# Tuning a minibinder against DNA-binding protein HU 1

The target was DNA-binding protein HU 1 from Acidobacteriota.

Target sequence: MTKADLVEEVSRVSELTKKDAELIVETVFLSVIRALHAGDKVELRGFGSFRLRRREPRKGRNPKTGDRVDVPSKHVPYFKPGKELKDLINATAGDDLETVEAEVHTAPVAS

Starting minibinder: STFLEISFSLFKATVVLLKKNPKNKEIRKILKDFNEKKEEIEEEGGDSEEILEKMLIEDIKLAVEVIKVIRR

Predicted starting complex, target first:
């Protein structure tokens, strides 16, 4: 999914013009980028924060090429979910989505 | 600024909708997929700008997907 694809989706779900949706998406991107470049963090009250974190060297793969990529130690952007979002995410940890999907069209589970 | 406040209200609204629909199975799947993607981005690494862009896309995608379910 590209940034342009996101603008279309934001416009559709929010019933905003494409211009307004683009402005929202761009404002979020620019605000976070500028703050992290300045060494600050960005707090989105009730949702989470963007900050820089030192990352240990490790090995990964480039999904475009499949090649192994060495990831050196450096400061990288990191999204930390806020307490409310983290609690909501953790509440799904007991869900077995594969099993739950099989049960969804039969009946609601009361527990 | 006011404009920045409007832009971030999208994320505030998302958490409100998530809290109002705690048992919705589609929303729970969206949350679980979001968390898995967040972890994949952290493991993948790469250029700082690329990581940031991917994470911002996922944050906005979370908001969009939640709204789609609620509007249905």
């Amino acid at each position: 999914m590209t940034k342009a694809d996101l603008v279309e989706e934001v416009s559709r779900v929010s019933e905003l013009t494409k211009k307004d949706a683009e402005l929202i998406v761009e404002t979020v991107f620019l605000s976070v980028i500028r703050a992290l470049h300045a060494g600050d963090k960005v707090e989105l009250r009730g949702f989470g924060s963007f900050r820089l974190r030192r990352r240990e060297p490790r090995k990964g793969r480039n999904p475009k090429t499949g090649d192994r990529v060495d990831v050196p130690s450096k400061h990288v952007p990191y999204f930390k979910p806020g307490k409310e979002l983290k609690d909501l995410i953790n509440a799904t940890a007991g869900d077995d989505l594969e099993t739950v999907e099989a049960e969804v069209h039969t009946a609601p589970v009361a527990s | 600024s006011t404009f920045l406040e409007i832009s971030f209200s999208l994320f505030k609204a998302t958490v409100v909708l998530l809290k109002k629909n705690p048992k919705n199975k589609e929303i729970r799947k969206i949350l679980k997929d979001f968390n898995e993607k967040k972890e994949e981005i952290e493991e993948e690494g790469g250029d700082s700008e690329e990581i940031l862009e991917k994470m911002l896309i996922e944050d906005i995608k979370l908001a969009v997907e939640v709204i789609k379910v609620i509007r249905r």

All structures and binding outcomes here were computed, not measured.

## Helix 1 and the loop beyond it

The first variant combined F3Y, L4A and I51V. In the starting binder, F3 lay against target L23 and T27, L4 also met T27, and I51 on helix 3 rested on target V76 and P77. Compared with this parent, the trio was predicted to reduce affinity sharply. No reliable bound arrangement emerged, so there were no new contacts to explain the loss, and the variant was dropped.

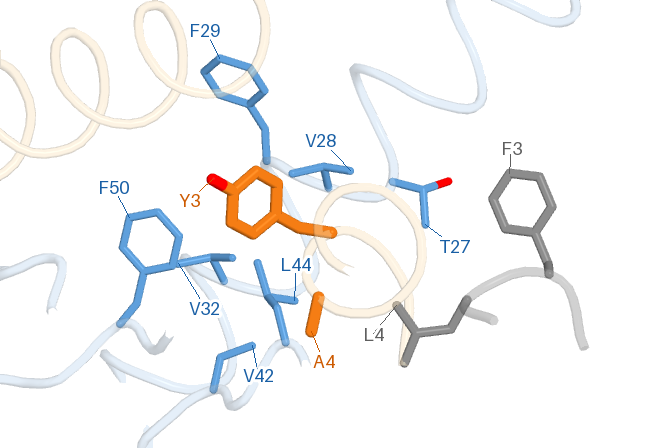
F3Y and L4A overlaid on the parent's pose near target T27, V28 and V32, with old side chains in gray, new ones in orange and target residues in blue. Throughout, dashed lines are the polar contacts of just the one model drawn; only those that persist from model to model count as bonds in the text.

Next came F3Y alone, adding a hydroxyl to the ring beside target L23 and T27. With it, the modelled binder appeared to bind far less tightly, and the parent stayed. Again the binder could not be placed with confidence. In this parent, the hydroxyl may have lacked room or a hydrogen-bond partner.

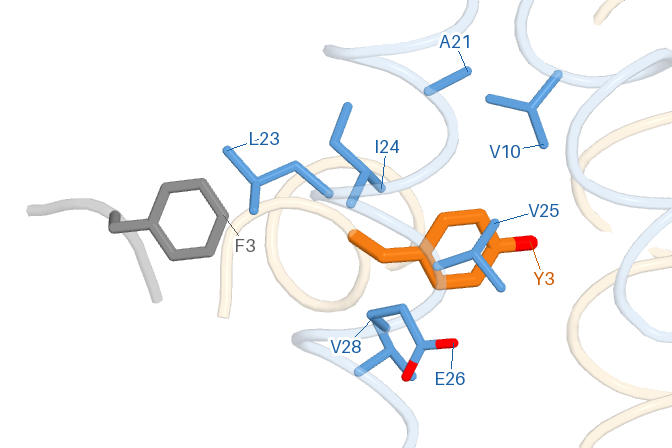
F3Y overlaid on the parent's pose near target L23, I24 and V28.

L4A returned alongside P22M. Binder L4 had touched target T27, while P22, in the loop after helix 1, had no lasting contact. Going by the prediction, binding probably improved, and this variant became the parent.

The new A4 only grazed target T27, but M22 reached target L88, which binder L18 stopped touching. Binder I6 and L31 picked up target I24 and I89, respectively, while binder F8 and F34 lost target V42 and I89. A flexible, greasy methionine plausibly suited the target leucine, though either mutation could have driven the gain.

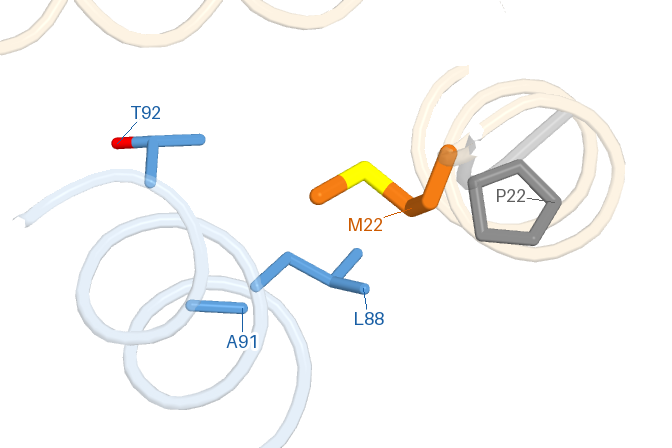
P22M beside target L88, A91 and T92.

S7G, L10M and K12E all fell in helix 1. Binder S7 had hydrogen-bonded to the backbone of target I24, L10 had no regular partner, and K12 sat near the likewise positive target R45. Applied together, the mutations were predicted to benefit binding, and all were carried forward.

Binder G7 only brushed target I24 and V28, M10 remained unengaged, and E12 settled against target R45. Binder F8 also gained target V28, V32 and V42. Replacing charge repulsion with attraction was a likely contributor, and glycine may have let the helix sit closer, but neither was tested alone.

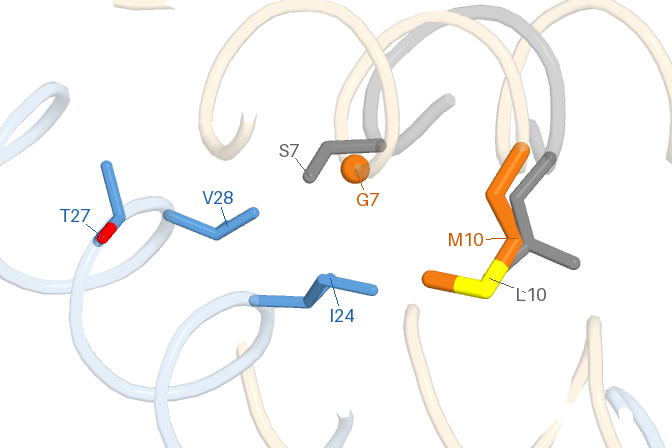
S7G and L10M with target I24, T27 and V28.

## Positions away from the contact surface

E39K on helix 2 and K54R on helix 3 changed binder residues with no persistent target contact. The computed result was essentially unaltered binding, and the parent was kept. Neither new side chain engaged the target, which probably explained why even a charge reversal mattered so little.

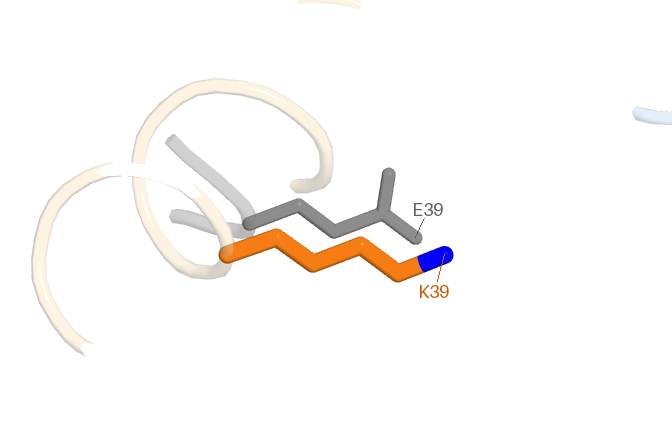
E39K, with no target residue near enough to draw.

## Around target I24, R45 and F47

I6M altered the binder residue resting on target I24. Relative to the parent, it was predicted to roughly preserve affinity, and it was not adopted. Methionine met the same target residue, suggesting that either hydrophobic shape could serve.

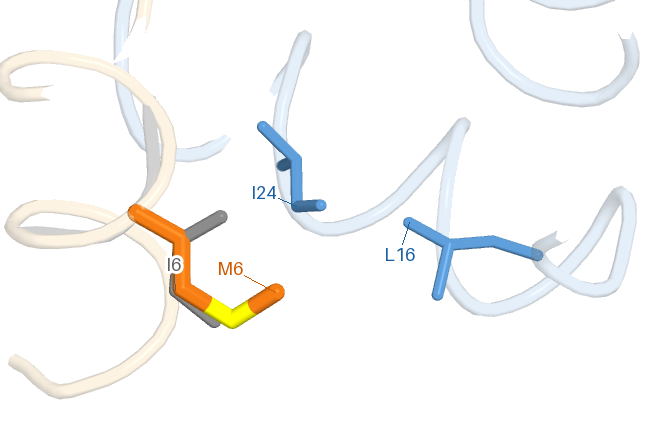
I6M near target L16 and I24.

E12D shortened the binder side chain lying against target R45, while K61P replaced a helix 3 lysine that touched target M1. With both, the binder appeared in the model to bind much less tightly, and the pair was discarded. No dependable complex was available to inspect. Aspartate has less reach than glutamate, and proline interrupts a helix's backbone hydrogen bonds, so either could have contributed.

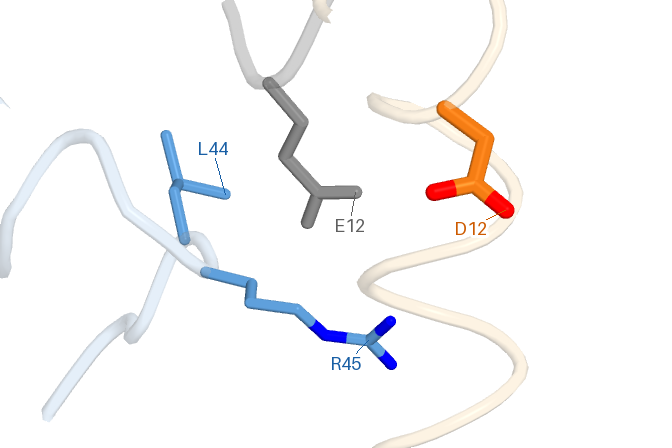
E12D overlaid on the parent's pose beside target L44 and R45.

F11M exchanged a binder ring nestled among target V28, L44 and F47 for a slimmer chain. For this variant, the prediction was that binding probably improved, making it the new parent.

Binder M11 kept target L44 and F47 but gave up V28. Nearby, binder F3 gained target D20, and A4 closed onto target T27, adding a backbone hydrogen bond. Binder I60 lost target V25. The gain belonged to this single mutation, perhaps because methionine filled the hydrophobic patch while letting the start of helix 1 seat more snugly.

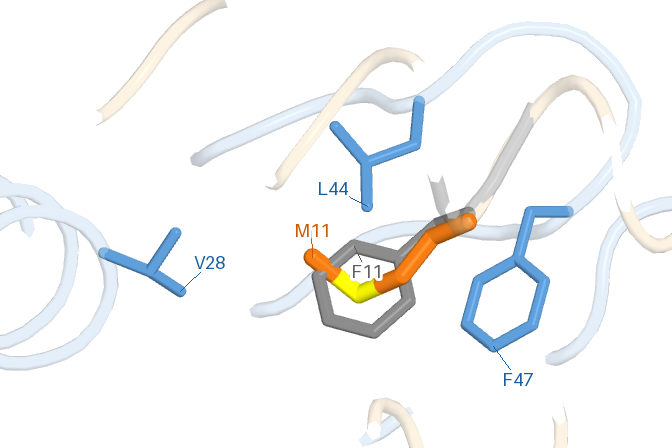
F11M among target V28, L44 and F47.

## The start of helix 1 and the face of helix 3

F3Y was then combined with V64A and E65D. Binder F3 now touched target D20, L23, I24 and T27. On helix 3, V64 covered target E9, V10 and V13, and E65 sat near the like charge of target E9. In this binder, the set was predicted to be about neutral for binding, so the parent remained.

Binder Y3 hydrogen-bonded to target D20, A64 only skimmed target V13, and D65 stayed close to target E9. Binder K68 lost its salt bridge to that glutamate, and K38 lost target F79. Tyrosine's acceptability evidently depended on its setting, possibly on having target D20 within reach, although gains and losses may also have cancelled.

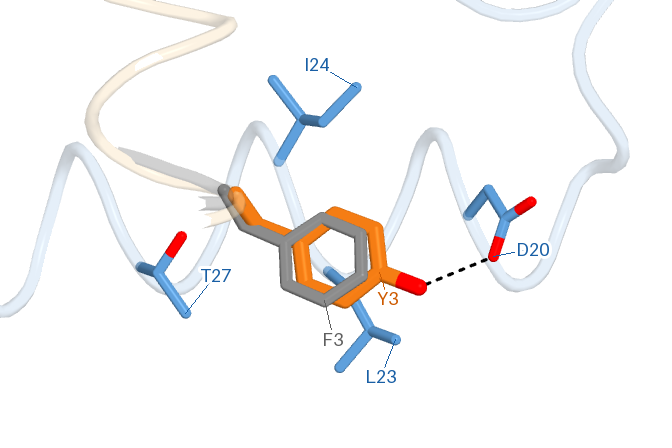
F3Y with target D20, L23, I24 and T27.

E53F and V64W put aromatic rings on helix 3. Binder E53 had formed a salt bridge with target K3 and leaned on target F29, while V64 met target E9, V10 and V13. The calculation gave much weaker binding, and neither mutation was kept.

Binder F53 still touched both partners but could not form the salt bridge. W64 retained only target V10 and V13, and binder K38 lost target F79. The missing charge pair, tryptophan's bulk or both may have been responsible.

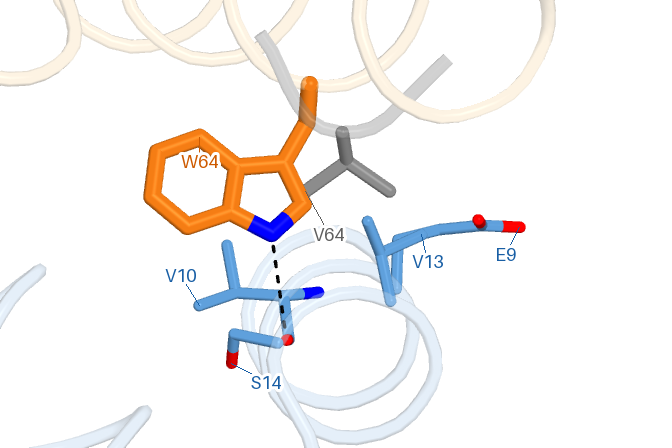
V64W near target E9, V10, V13 and S14.

Another variant paired L52M with V64G. Binder L52 sat among target V32, I33, L36 and P77, and V64 against target E9, V10 and V13. Compared with the parent, the pair was predicted to reduce affinity greatly and was set aside.

Binder M52 lost target I33, G64 scarcely reached target V13, and K38 again lost target F79. Since alanine had shed similar contacts at position 64 in a neutral variant, lost packing there seemed an incomplete explanation. Glycine may also have loosened the helix, or M52 may have fitted poorly.

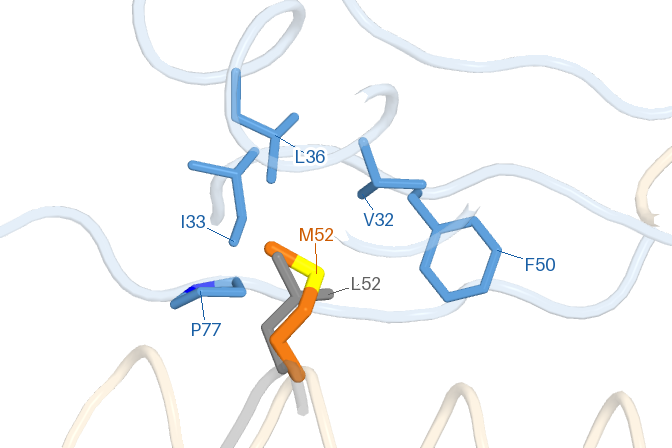
L52M among target V32, I33, L36, F50 and P77.

L52M was also tried with I67A, changing the same leucine and a binder isoleucine that touched target V13. With these mutations, the modelled binder appeared to bind less tightly, and the parent stood. Both new residues kept all the old partners, so the contacts did not explain the decline. The original branched side chains may simply have filled the space better.

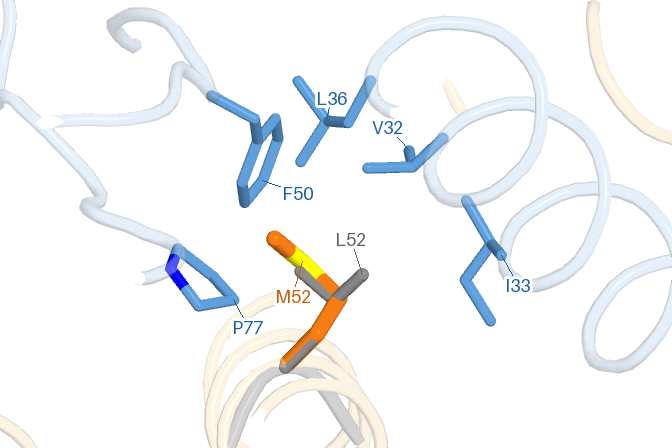
L52M in this variant, surrounded by target V32, I33, L36, F50 and P77.

## Contacts across the three helices

F3Y next accompanied R28M and F34L. Binder F3 lay against target D20, L23, I24 and T27. On helix 2, R28 formed a salt bridge with target D95, and F34 lightly brushed target F47 and L85. Judging from the model, binding probably deteriorated severely, and the variant was dropped.

Its placement on the target was too uncertain to read. Because tyrosine had been tolerated in another variant of this parent, suspicion fell on the lost salt bridge or the smaller residue 34, without clearing F3Y.

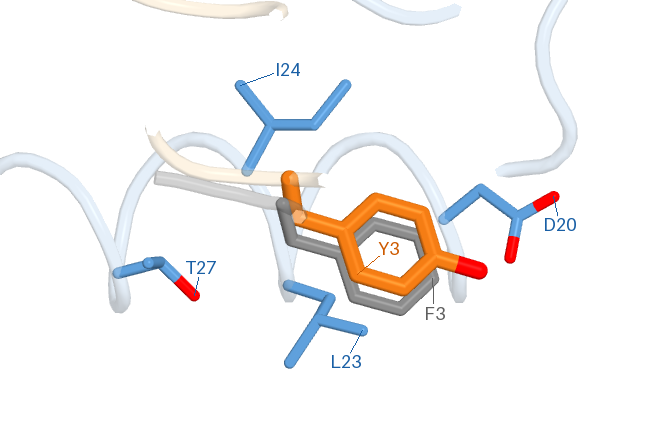
F3Y beside target D20, L23, I24 and T27.

M11F and M22P restored two starting residues, joined by N35D. Binder M11 had touched target L44 and F47, M22 target L88, and N35 target I89. Applied to the parent, the combination was predicted to be highly detrimental to binding and was not retained.

No trustworthy bound structure resulted. Undoing the helpful F11M probably cost something, and removing M22 or placing a charge beside the hydrophobic target I89 may have added to it.

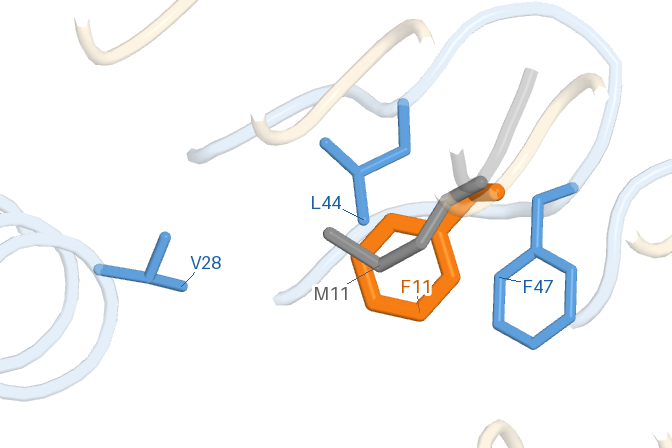
M11F near target V28, L44 and F47.

A4R, F8Y and R71L came together. Binder A4 sat close against target T27, F8 nestled among target V28, S31, V32, V42 and L44, and R71 hydrogen-bonded to the backbone of target V13. Computed binding was far weaker, leaving the parent in place.

Without a credible complex, the cause stayed open. Arginine could have crowded position 4, tyrosine brought a hydroxyl to a mostly greasy pocket, and leucine's side chain could not donate a hydrogen bond.

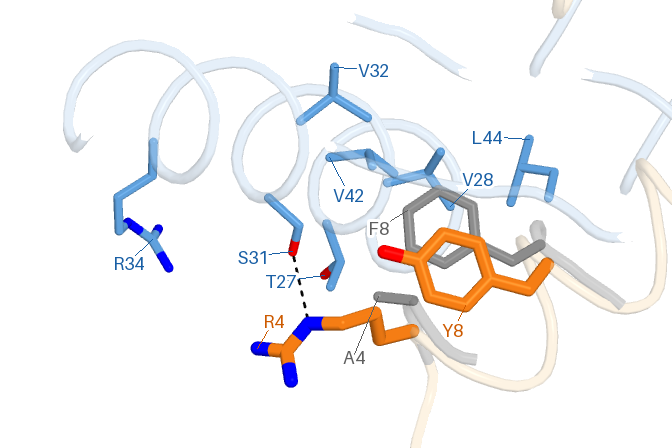
F8Y and A4R with target T27, V28, S31, V32, V42 and L44.

K38R, L56M and K61P spanned helices 2 and 3. Binder K38 had rested on target F79, L56 on target F29, V32 and F50, and K61 on target M1. Against the parent, these mutations were predicted to reduce affinity and were not adopted.

Binder R38 added target P81 and P61 added target L6, but M56 lost target F50. Binder M11 gained target F50 and I51 gained target P77, while binder L52, E53 and I57 lost target V32, F29 and L6, respectively. The reshuffling suggested that helix 3 had shifted, perhaps around the proline, although K61P did not prevent a modelled complex this time.

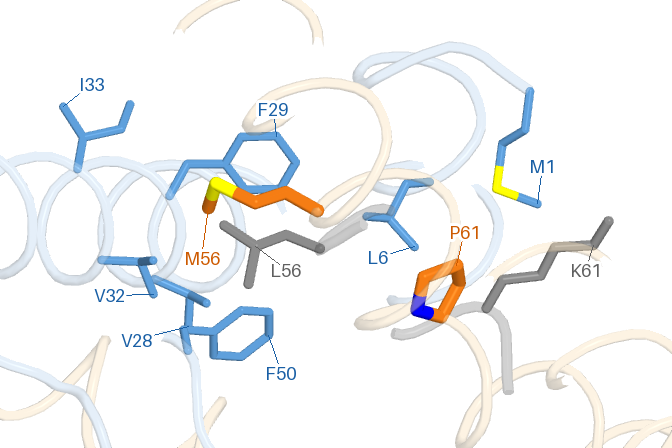
L56M and K61P with target M1, L6, F29, V32 and F50.

## The whole interface

The best design was the parent established by F11M, carrying L4A, S7G, L10M, F11M, K12E and P22M. It had a confidently modelled interface and was predicted to bind far better than the start.

Final sequence: STFAEIGFSMMEATVVLLKKNMKNKEIRKILKDFNEKKEEIEEEGGDSEEILEKMLIEDIKLAVEVIKVIRR

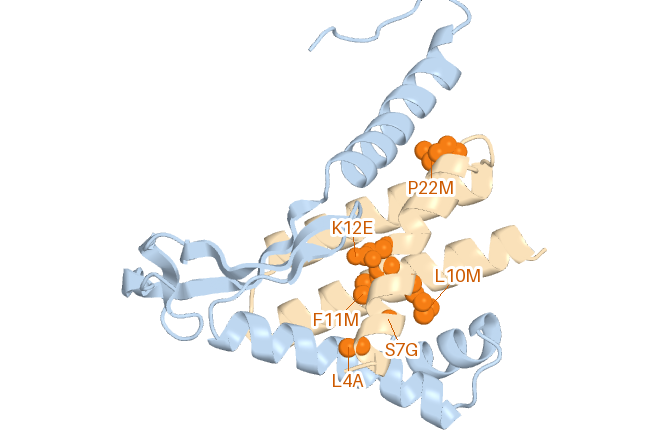
The final complex, with the target in pale blue, the binder in pale orange and side chains that differ from the start as orange spheres.

The predictions favored a broad hydrophobic face. On helix 1, that meant binder F3 against target L23 and I24, F8 in the pocket around target V28, V32 and V42, and methionine rather than phenylalanine at 11 against target L44 and F47. Small residues at binder positions 4 and 7, and M22 against target L88, belonged to favored combinations. On helix 3, the preferred design kept branched side chains: L52 and L56 around target V32, and V64 and I67 on target V13.

Around that face, the predictions favored designs with complementary charges, placing binder E12 by target R45, K19 by target E84, R28 by target D95, E53 by target K3 and K68 by target E9.

They disfavored variants with proline at binder position 61, glycine or tryptophan at 64, methionine at 52, or hydrophobic replacements for R28 and E53, although all were tested alongside other mutations. Tyrosine at 3 was tolerated only in the variant where it hydrogen-bonded to target D20, leaving phenylalanine the safer predicted choice.